Minibinder variants against an F420-dependent reductase

An asparagine on a target loop met both the first strand and the last residue of a 64-residue minibinder. The target was coenzyme F420-dependent N5,N10-methylene tetrahydromethanopterin reductase. All structures and binding effects here were inferred by computation, not observed.

Target sequence: MKFQLLDIIPFYANPLTGEQVSPADRFAQTVEAAVRAEELGFDAVSVGERHAGRFLSSSPTVVLGAIAARTSRVRLNSGVTVLSVLDPVRVAEDYATIDQLSRGRVELTIGKGNEVAQFPLFGLEIDDQWELLAEKYELLRALWRTEELDWPGGEFTRPLRATTTLPRPFDGPPRVWHGSATTLFSAALAARHGDPLFSANAIQPLQNYGVLVDHYRDEYARHGHDPRTAYVGAGAGALFLADTSQEAIEQYGPVYEAIVAATNVPGNNTPFRDIHHAVAEGPALVGTAQQIIDKIGTFHNRLGHDLQSVSLPTTVPFAQQLEILERFATEVIPVLRRELPTTLWTDADPAGARPSGGAAEERAAPALAGAAP

Starting binder: DFFDVAYVNDDGERIKIEVYKNEDDPEGTFTAYIEDSDGEITEMILSPRQAAVFLMIIFFMSMF

Predicted structure:
């Protein structure tokens, strides 16, 4: 299994301590955690995108550029690029720039964005979110695959004439993942283009995400794509690694009760009966290292996923977040990497066979590469 | 307010959440207002610990 660290860069005072670092320090924490994740053997880092609310992640490409300059191996991903509200020309330019800076380490995850306030900010309507995503993705694909592109325009994109975006990607178009919660649209779009899927796997029961992944794999094969390239990533709920199960439950339990009360409104229900059921059956990674290993194994049994993404708990001080990162990397990752192998980002990855750069760090070095008889 | 978000849930429904710190409360509690797509508002009082984890989960609910 491959592992990714995600930060959506939330920015608010800690409700427990009242502490809030400066915006500069919050960005520094994002970059330092990414650098540390690479040192610890994470395979990818991801920066989210928000244009509204209490977040500093309005320019994930700028943050990814800073991370690219301080890392040499990790894949550089978004989680997610809100393509529906962006200009595909700017997206093509920015991610190709990061791809050149990193010598081919860019992975791109696209999504429609759920936050309502983002759409009027860009003069758009959230009800168009799916059509925006599909049309803008067609243009993004064309921009990366064609020089002197003639684009006829559409409902949401302007015509282009003889357009070449610069820079070009380092060596061919970056791989594009499609972020998906429980709706079929993103799964169908990913399958149509022969692209990998990224399951949120953050709130709902595992079975709901599993049904979507099953549909994605069926559609992927129906479109005639090689099933060996149908990579799946998955998120998780909250990450809280503790020394004992009792400690984890005592800290998480009162919180889960608040969540049930807050989320058990019409159209936003939790299916879990109590805290023990939610910790056992839900998407949260709360418990001992062994419990987290077992939970990710349970995710993999249903999803068959190749990439596990996690986020650090913003409820604790940054020093403790780094301790959780270190423990996850030393106590969880080695077990699951061994027991749940994947071809993703290896020499056997046909879709990820981009020449160069940071693609080779996690596989055995080809010590015999020049040892011809 | 301390925190606010409006998003579309998995059923396609618009949800709005606002969280306020109760400034004069010696317990340091927070009040969350959750408005569903019909305009119905649920109010709840959160301890500081409850608020901290509530906000984390709201981020994941609004992410995709």
């Amino acid at each position: 299994m491959k592992f990714q660290l995600l930060d959506i860069i939330p920015f608010y005072a800690n409700p427990l301590t009242g502490e809030q670092v400066s915006p500069a320090d919050r960005f520094a924490q994002t970059v330092e955690a990414a650098v540390r994740a690479e040192e610890l053997g994470f395979d990818a880092v991801s920066v989210g995108e928000r244009h509204a609310g209490r977040f500093l992640s309005s320019s994930p490409t700028v943050v990814l550029g800073a991370i690219a300059a301080r890392t040499s191996r990790v894949r550089l991903n978004s989680g997610v690029t809100v393509l529906s509200v962006l200009d595909p020309v700017r997206v093509a330019e920015d991610y190709a720039t990061i791809d050149q800076l990193s010598r081919g380490r860019v992975e791109l995850t696209i999504g429609k964005g759920n936050e309502v306030a983002q759409f009027p900010l860009f003069g758009l309507e959230i009800d168009d979110q799916w059509e925006l995503l599909a049309e803008k993705y067609e243009l993004l694909r064309a921009l990366w695959r064609t020089e002197e592109l003639d684009w006829p325009g559409g409902e949401f994109t302007r015509p282009l004439r003889a357009t070449t975006t610069l820079p070009r990607p380092f060596d061919g178009p970056p791989r594009v993942w499609h972020g998906s919660a429980t709706t079929l649209f993103s799964a169908a779009l990913a399958a149509r283009h022969g692209d990998p899927l990224f399951s949120a796997n953050a709130i709902q029961p595992l079975q709901n995400y599993g049904v979507l992944v099953d549909h994605y794999r069926d559609e992927y094969a129906r479109h005639g794509h090689d099933p060996r390239t149908a990579y799946v990533g998955a998120g998780a709920g909250a990450l809280f690694l503790a020394d004992t199960s009792q400690e984890a439950i005592e800290q998480y339990g009162p919180v889960y009760e608040a969540i049930v009360a807050a989320t058990n409104v019409p159209g936003n229900n939790t299916p879990f009966r109590d805290i023990h059921h939610a910790v056992a059956e839900g998407p949260a990674l709360v418990g001992t290292a062994q419990q987290i290993i077992d939970k990710i194994g349970t995710f993999h049994n249903r999803l068959g996923h190749d990439l596990q993404s996690v986020s650090l708990p913003t409820t604790v001080p940054f020093a403790q977040q780094l301790e959780i990162l270190e423990r996850f990397a030393t106590e969880v990752i080695p077990v699951l990497r061994r027991e749940l192998p994947t071809t993703l980002w290896t020499d056997a990855d046909p879709a990820g066979a981009r020449p160069s750069g940071g693609a080779a760090e996690e596989r055995a070095a080809p010590a015999l590469a020049g040892a011809a008889p | 307010d301390f925190f606010d978000v409006a998003y579309v849930n998995d059923d396609g429904e618009r949800i709005k959440i606002e969280v306020y710190k109760n400034e004069d409360d010696p317990e340091g509690t927070f009040t969350a207002y959750i408005e569903d797509s019909d305009g119905e508002i649920t109010e709840m009082i959160l301890s500081p610990r409850q608020a901290a984890v509530f906000l984390m989960i709201i981020f994941f609910m609004s992410m995709f």

The binder's first strand paired with the backbone of that asparagine, Asn114, and of target Val116. Its helix ran from target Leu16 toward a mostly nonpolar pocket that held the binder's final residue. Each variant was made from the best design so far, initially this one.

The first variant combined D10V and R49W. Binder loop residue Asp10 had only grazed target Thr182 and its neighbours, while Arg49, early in the helix, lay against target Leu16. The pair was predicted to be severely damaging. No reliable pose emerged, so contacts could not explain the loss.

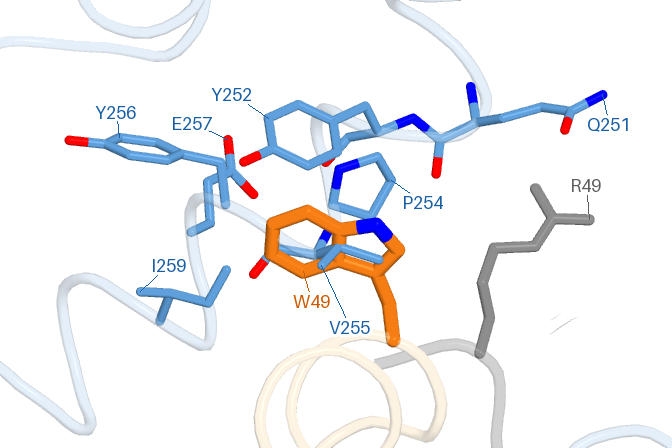
R49W laid onto the earlier pose near target Pro254 and Val255, with the old side chain gray, the new one orange and target residues blue. The close-ups each come from a single predicted structure, whose polar contacts are dashed; the text counts only contacts that most of the models share.

F59L and F64L replaced two binder rings. In the helix, Phe59 had touched target Ile8, Pro10, Tyr12 and Phe55; terminal Phe64 filled the pocket of target Val80, Gly179, Phe198 and Ala200. The swaps were predicted to be tolerated, without gain. Each leucine retained part of its predecessor's contacts, suggesting that neither site strictly required an aromatic ring.

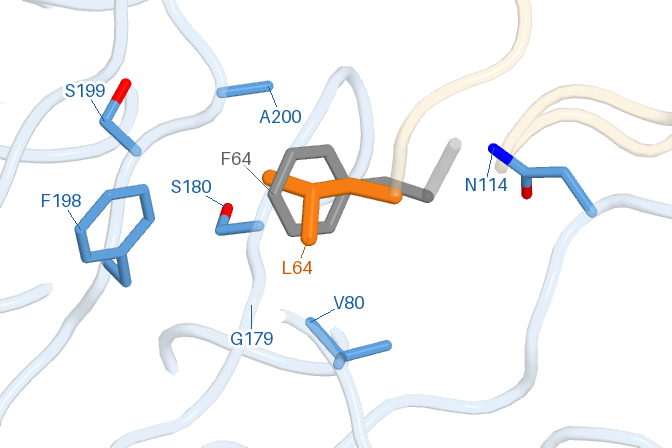
F64L among target Val80, Gly179, Phe198 and Ala200.

Next, S62E accompanied F64L at the pocket. Binder Ser62, late in the helix, had hydrogen-bonded to target Arg50. Computed binding stayed about level. Glu62 now lay against target Ala200, and Leu64 moved to target Thr263. A new salt bridge from binder Asp10 to target Lys112 may have helped offset the lost contacts.

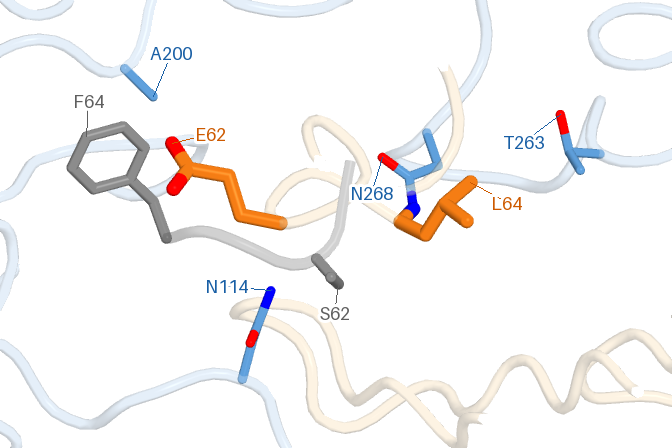
F64L and S62E near target Ala200 and Thr263, with the old binder laid onto the new pose.

V5I and N9D altered the first strand, where Val5 touched target Glu115 and Asn9 hydrogen-bonded to the backbone of target Gly267. The pair was predicted to be neutral. Both contacts survived, plausibly because the replacements were similar in shape.

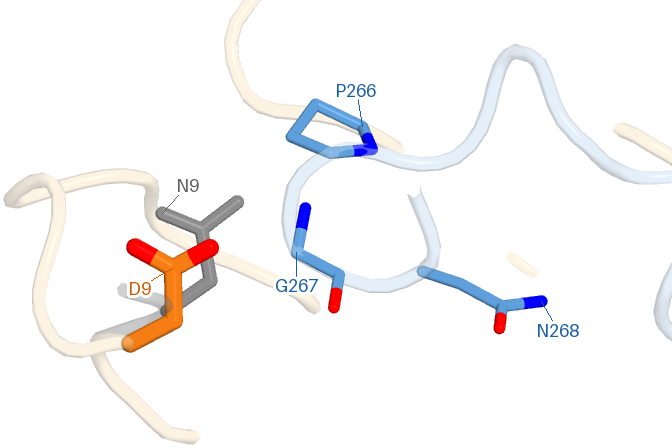
N9D beside target Pro266, Gly267 and Asn268.

N9V and R49V put valines at the binder positions that had met target Gly267 and Leu16. This variant was predicted to bind more weakly. It could not be placed on the target with confidence, leaving the cause unresolved.

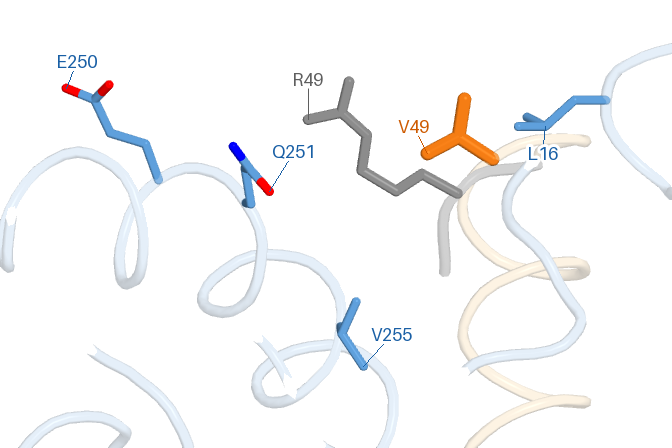
R49V near target Leu16 and Val255.

I34A shortened a third-strand residue resting on target Val265, while F64I replaced the ring in the pocket. Computed binding hardly moved. Ala34 still reached Val265, and Ile64 met target Gly179, Ser180 and Ala200, so smaller nonpolar side chains apparently sufficed.

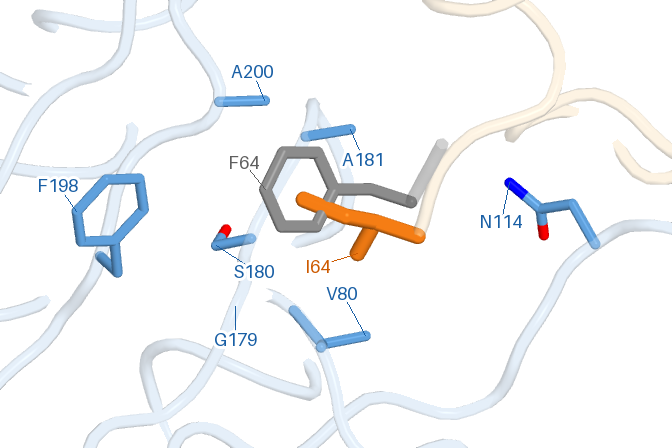
F64I among target Gly179, Ser180 and Ala200.

R49L and S62T changed opposite ends of the helix, where Arg49 touched target Leu16 and Ser62 bonded to target Arg50. The variant was predicted to bind much more tightly and became the best design so far. Leu49 contacted target Leu16, Pro254 and Val255, while Thr62 preserved the bonds to Arg50. Binder Asp10 and Met61 gained hydrogen bonds to target Thr182 and Asn114, respectively. Leucine probably suited its nonpolar surroundings better than charged arginine, although neither swap was tested alone.

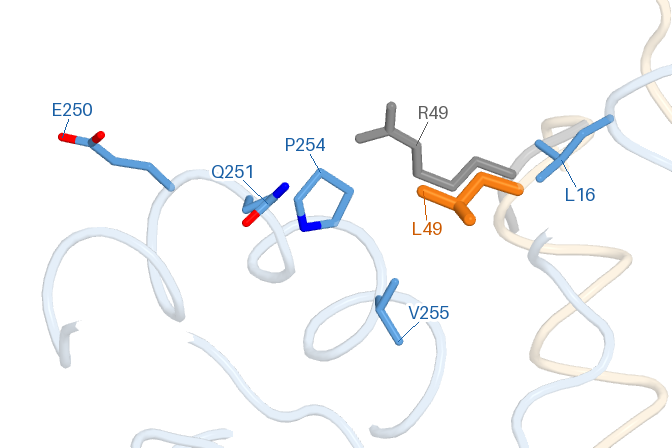
R49L beside target Leu16, Pro254 and Val255.

On that background came I34V and A52F. Binder Ile34 had touched target Val265, and Ala52 in the helix had touched target Pro15. The swaps were predicted to be tolerated but were not kept. Val34 added target Pro266, and Phe52 reached target Thr314 and Thr315, yet the broader contact brought no evident benefit.

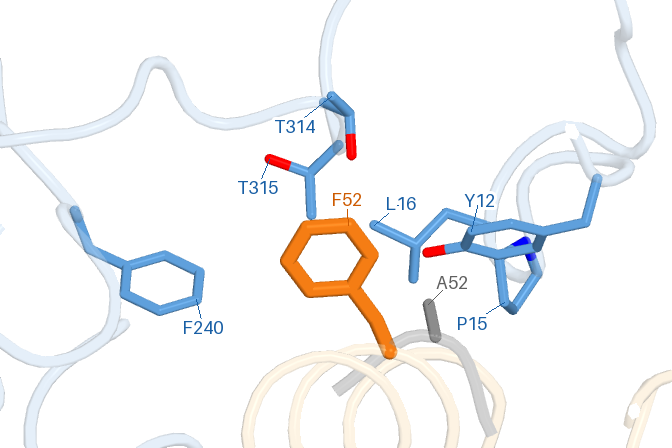
A52F near target Pro15, Thr314 and Thr315.

F2D and N9L both fell in the first strand. Phe2 had rested on target Tyr12, Ala13 and Pro15, whereas Asn9 now only brushed target Gly267. Computed binding went down sharply. Asp2 made a backbone hydrogen bond to target Arg54 but gave up the ring's contacts, and Leu9 scarcely reached the target. Uncovering the nonpolar patch was a likely cost, though N9L may have contributed.

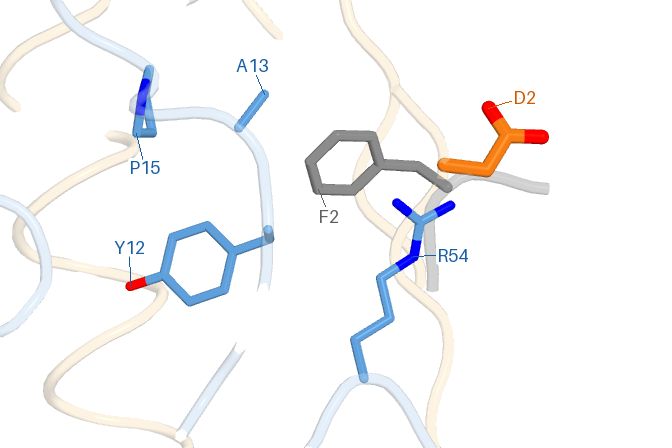
F2D near target Tyr12, Ala13, Pro15 and Arg54.

V5H and F30L changed binder Val5, against target Glu115, and third-strand Phe30, against target Pro15. The pair was predicted to be highly damaging. His5 still met Glu115, but Leu30 had no stable target contact, and hydrogen bonds from the helix backbone to target Arg50 and Asn114 were lost. Leucine may have been too short, or histidine a poorer fit for the strand.

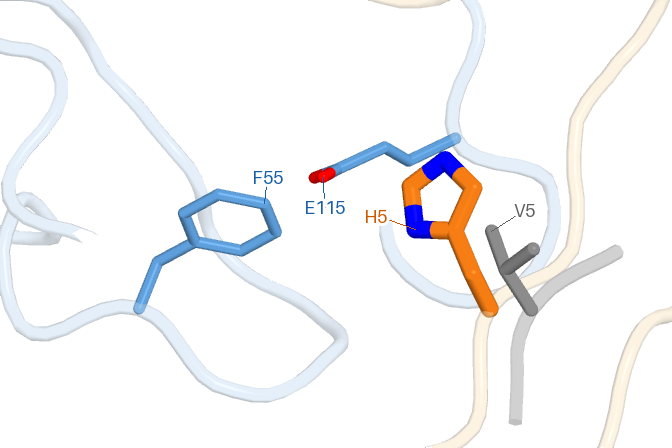
V5H beside target Phe55 and Glu115.

V53L enlarged a helix residue touching target Val255, Ala258 and Ile259, and F64G removed the side chain in the pocket. The variant was predicted to bind far more weakly. Leu53 met target Phe240 and Val255, while Gly64 held only a backbone bond to target Lys112. Losing all terminal side-chain packing was a plausible cause, but the bulkier Leu53 could also have disturbed the helix's seating.

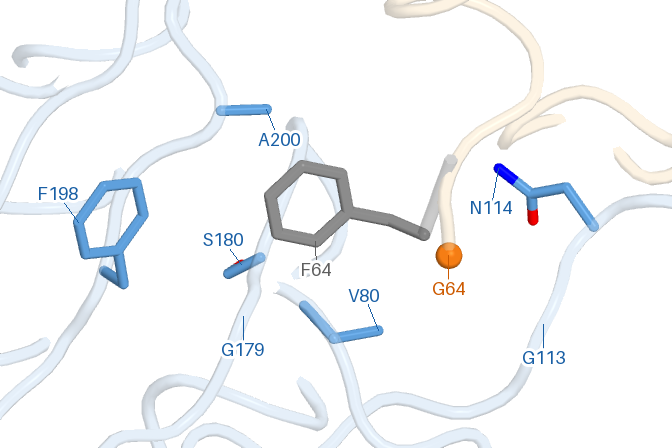
F64G among target Val80, Gly179, Phe198 and Ala200.

V8I and L49F each added bulk. Binder Val8 had paired with target Asn114 and touched Ile126; Leu49 lay on target Leu16, Pro254 and Val255. Computed binding went down. Ile8 kept the backbone pairing but lost a further hydrogen bond to Asn114, and Phe49 lost Pro254. Either site may have been sensitive to side-chain shape.

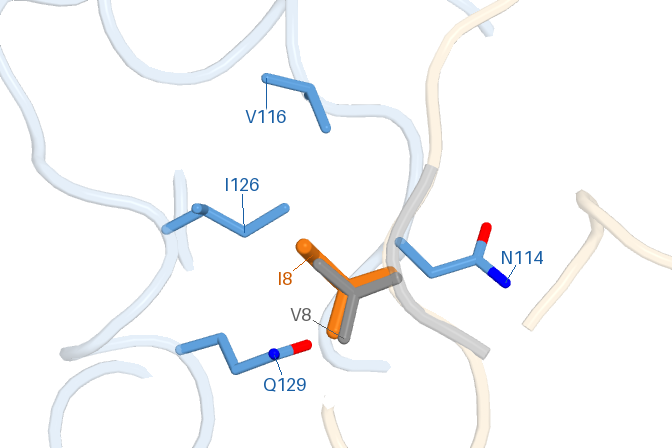
V8I near target Asn114, Val116 and Ile126.

D1P and F59D came next. Binder Asp1 had been in only marginal contact with target Arg54, while Phe59 sat among target Ile8, Pro10, Tyr12 and Phe55. The pair was predicted to be advantageous and was carried forward in the best design so far. Asp59 hydrogen-bonded to Tyr12 and still touched Phe55. Target Arg54 gained bonds to the backbone of binder Pro1 and Phe2, plus a salt bridge with Asp4. Nearby target Arg50 may have made the negative charge at position 59 easier to accommodate, but the gain could have come from either swap.

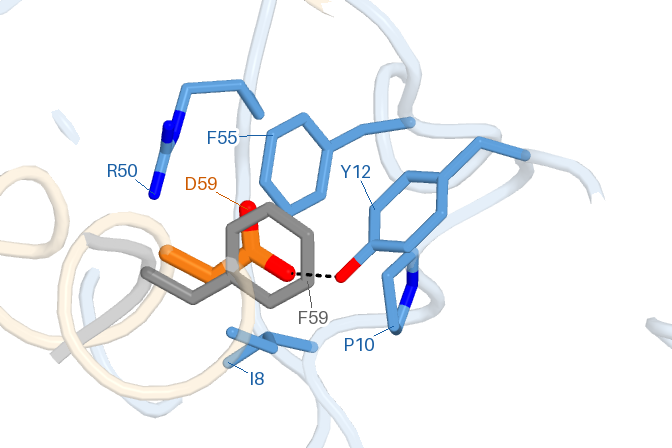
F59D among target Tyr12, Arg50 and Phe55.

Y7N and L55F changed first-strand Tyr7, which lay against target Asn114, and helix residue Leu55, which touched target Tyr12. Computed binding fell steeply. The new phenylalanine reached target Tyr12 and Pro15, but Asn7 made little contact, and neighbouring strand residues lost target Glu115 and Gly267. The tyrosine may have braced the strand, although crowding at binder position 55 was also possible.

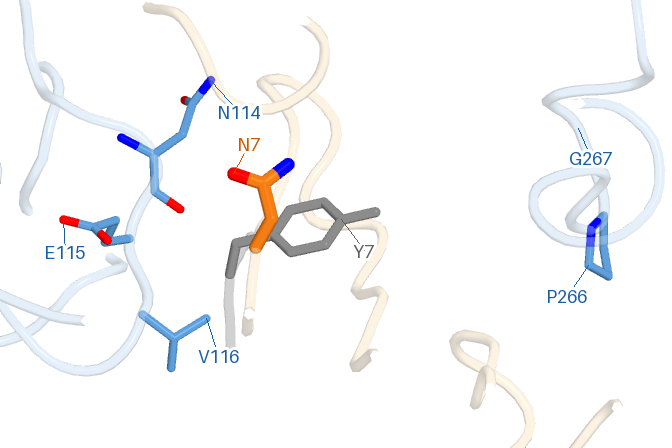
Y7N near target Asn114, Glu115 and Val116.

L55Y and M56Y placed tyrosines at adjacent helix positions that had touched target Tyr12 and Ala238, respectively. The variant was predicted to bind much more weakly. Both contacts persisted and Tyr55 added target Pro15, but binder Asp59 no longer packed against Tyr12, nor Phe60 against target Ile8. The larger rings may have shifted the helix.

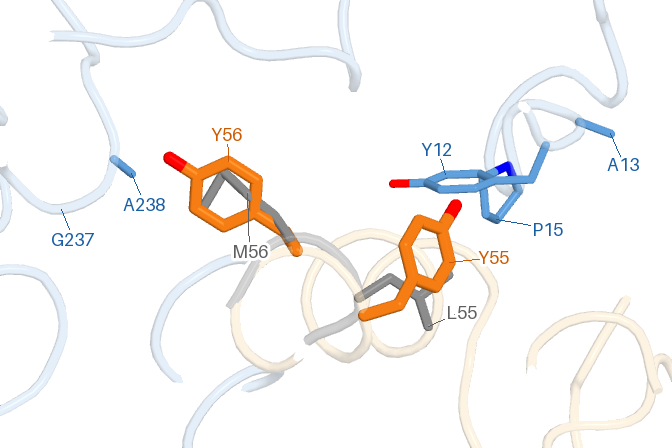
L55Y and M56Y near target Tyr12, Pro15 and Ala238.

R14K and D59T altered second-strand Arg14, salt-bridged to target Asp127, and Asp59, hydrogen-bonded to target Tyr12. The swaps were predicted to be tolerated and were not adopted. Lys14 lost the bridge, and Thr59 lay against target Ile8 and Phe55. Neither polar interaction seemed essential, though renewed packing by binder Phe2 and Phe3 may have compensated.

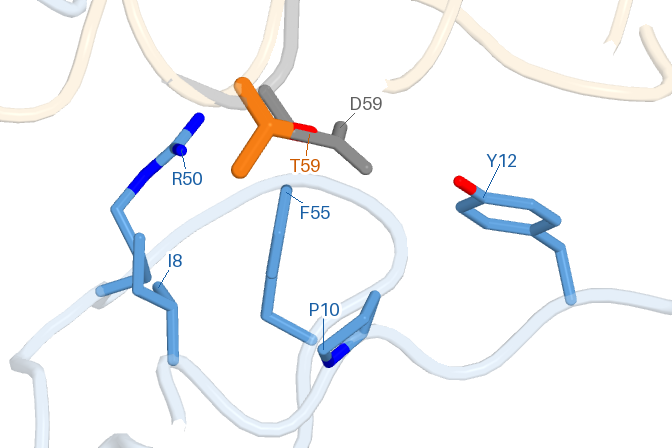
D59T among target Ile8, Tyr12 and Phe55.

The best design overall carried D1P, R49L, F59D and S62T. It had a confidently modelled interface and was predicted to bind far more tightly than the start.

Final binder: PFFDVAYVNDDGERIKIEVYKNEDDPEGTFTAYIEDSDGEITEMILSPLQAAVFLMIIDFMTMF

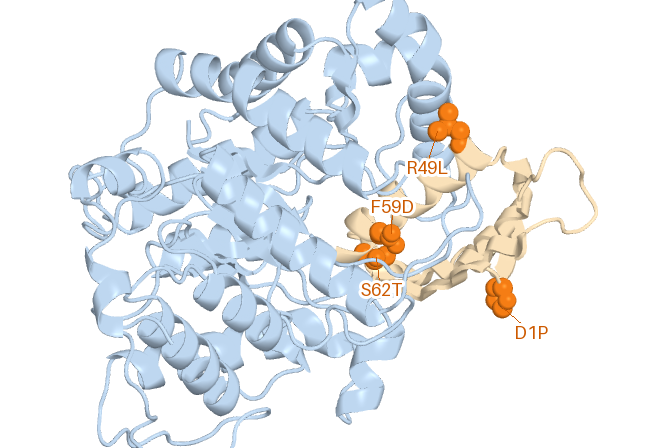
The final complex, with the target pale blue, the binder pale orange and side chains differing from the start as orange spheres.

Taken together, the predictions favored a binder strand paired with target Asn114 and Val116, carrying Tyr7, Val8 and a branched nonpolar residue at position 5, with binder Phe2 and Phe30 covering target Pro15. In the helix they favored leucine at 49, against target Leu16 and Pro254, together with threonine at 62, bonded to target Arg50. Aspartate at 59 was favored alongside proline at 1, though position 59 also accepted leucine and threonine. Binder position 64 accepted phenylalanine, leucine or isoleucine.

Because every swap came with a partner, the warnings applied to pairs. The predictions disfavored variants that removed the rings at binder positions 2, 7 or 30, cut position 64 to glycine, put aromatic bulk at 49, 55 or 56, or placed valines at 9 and 49.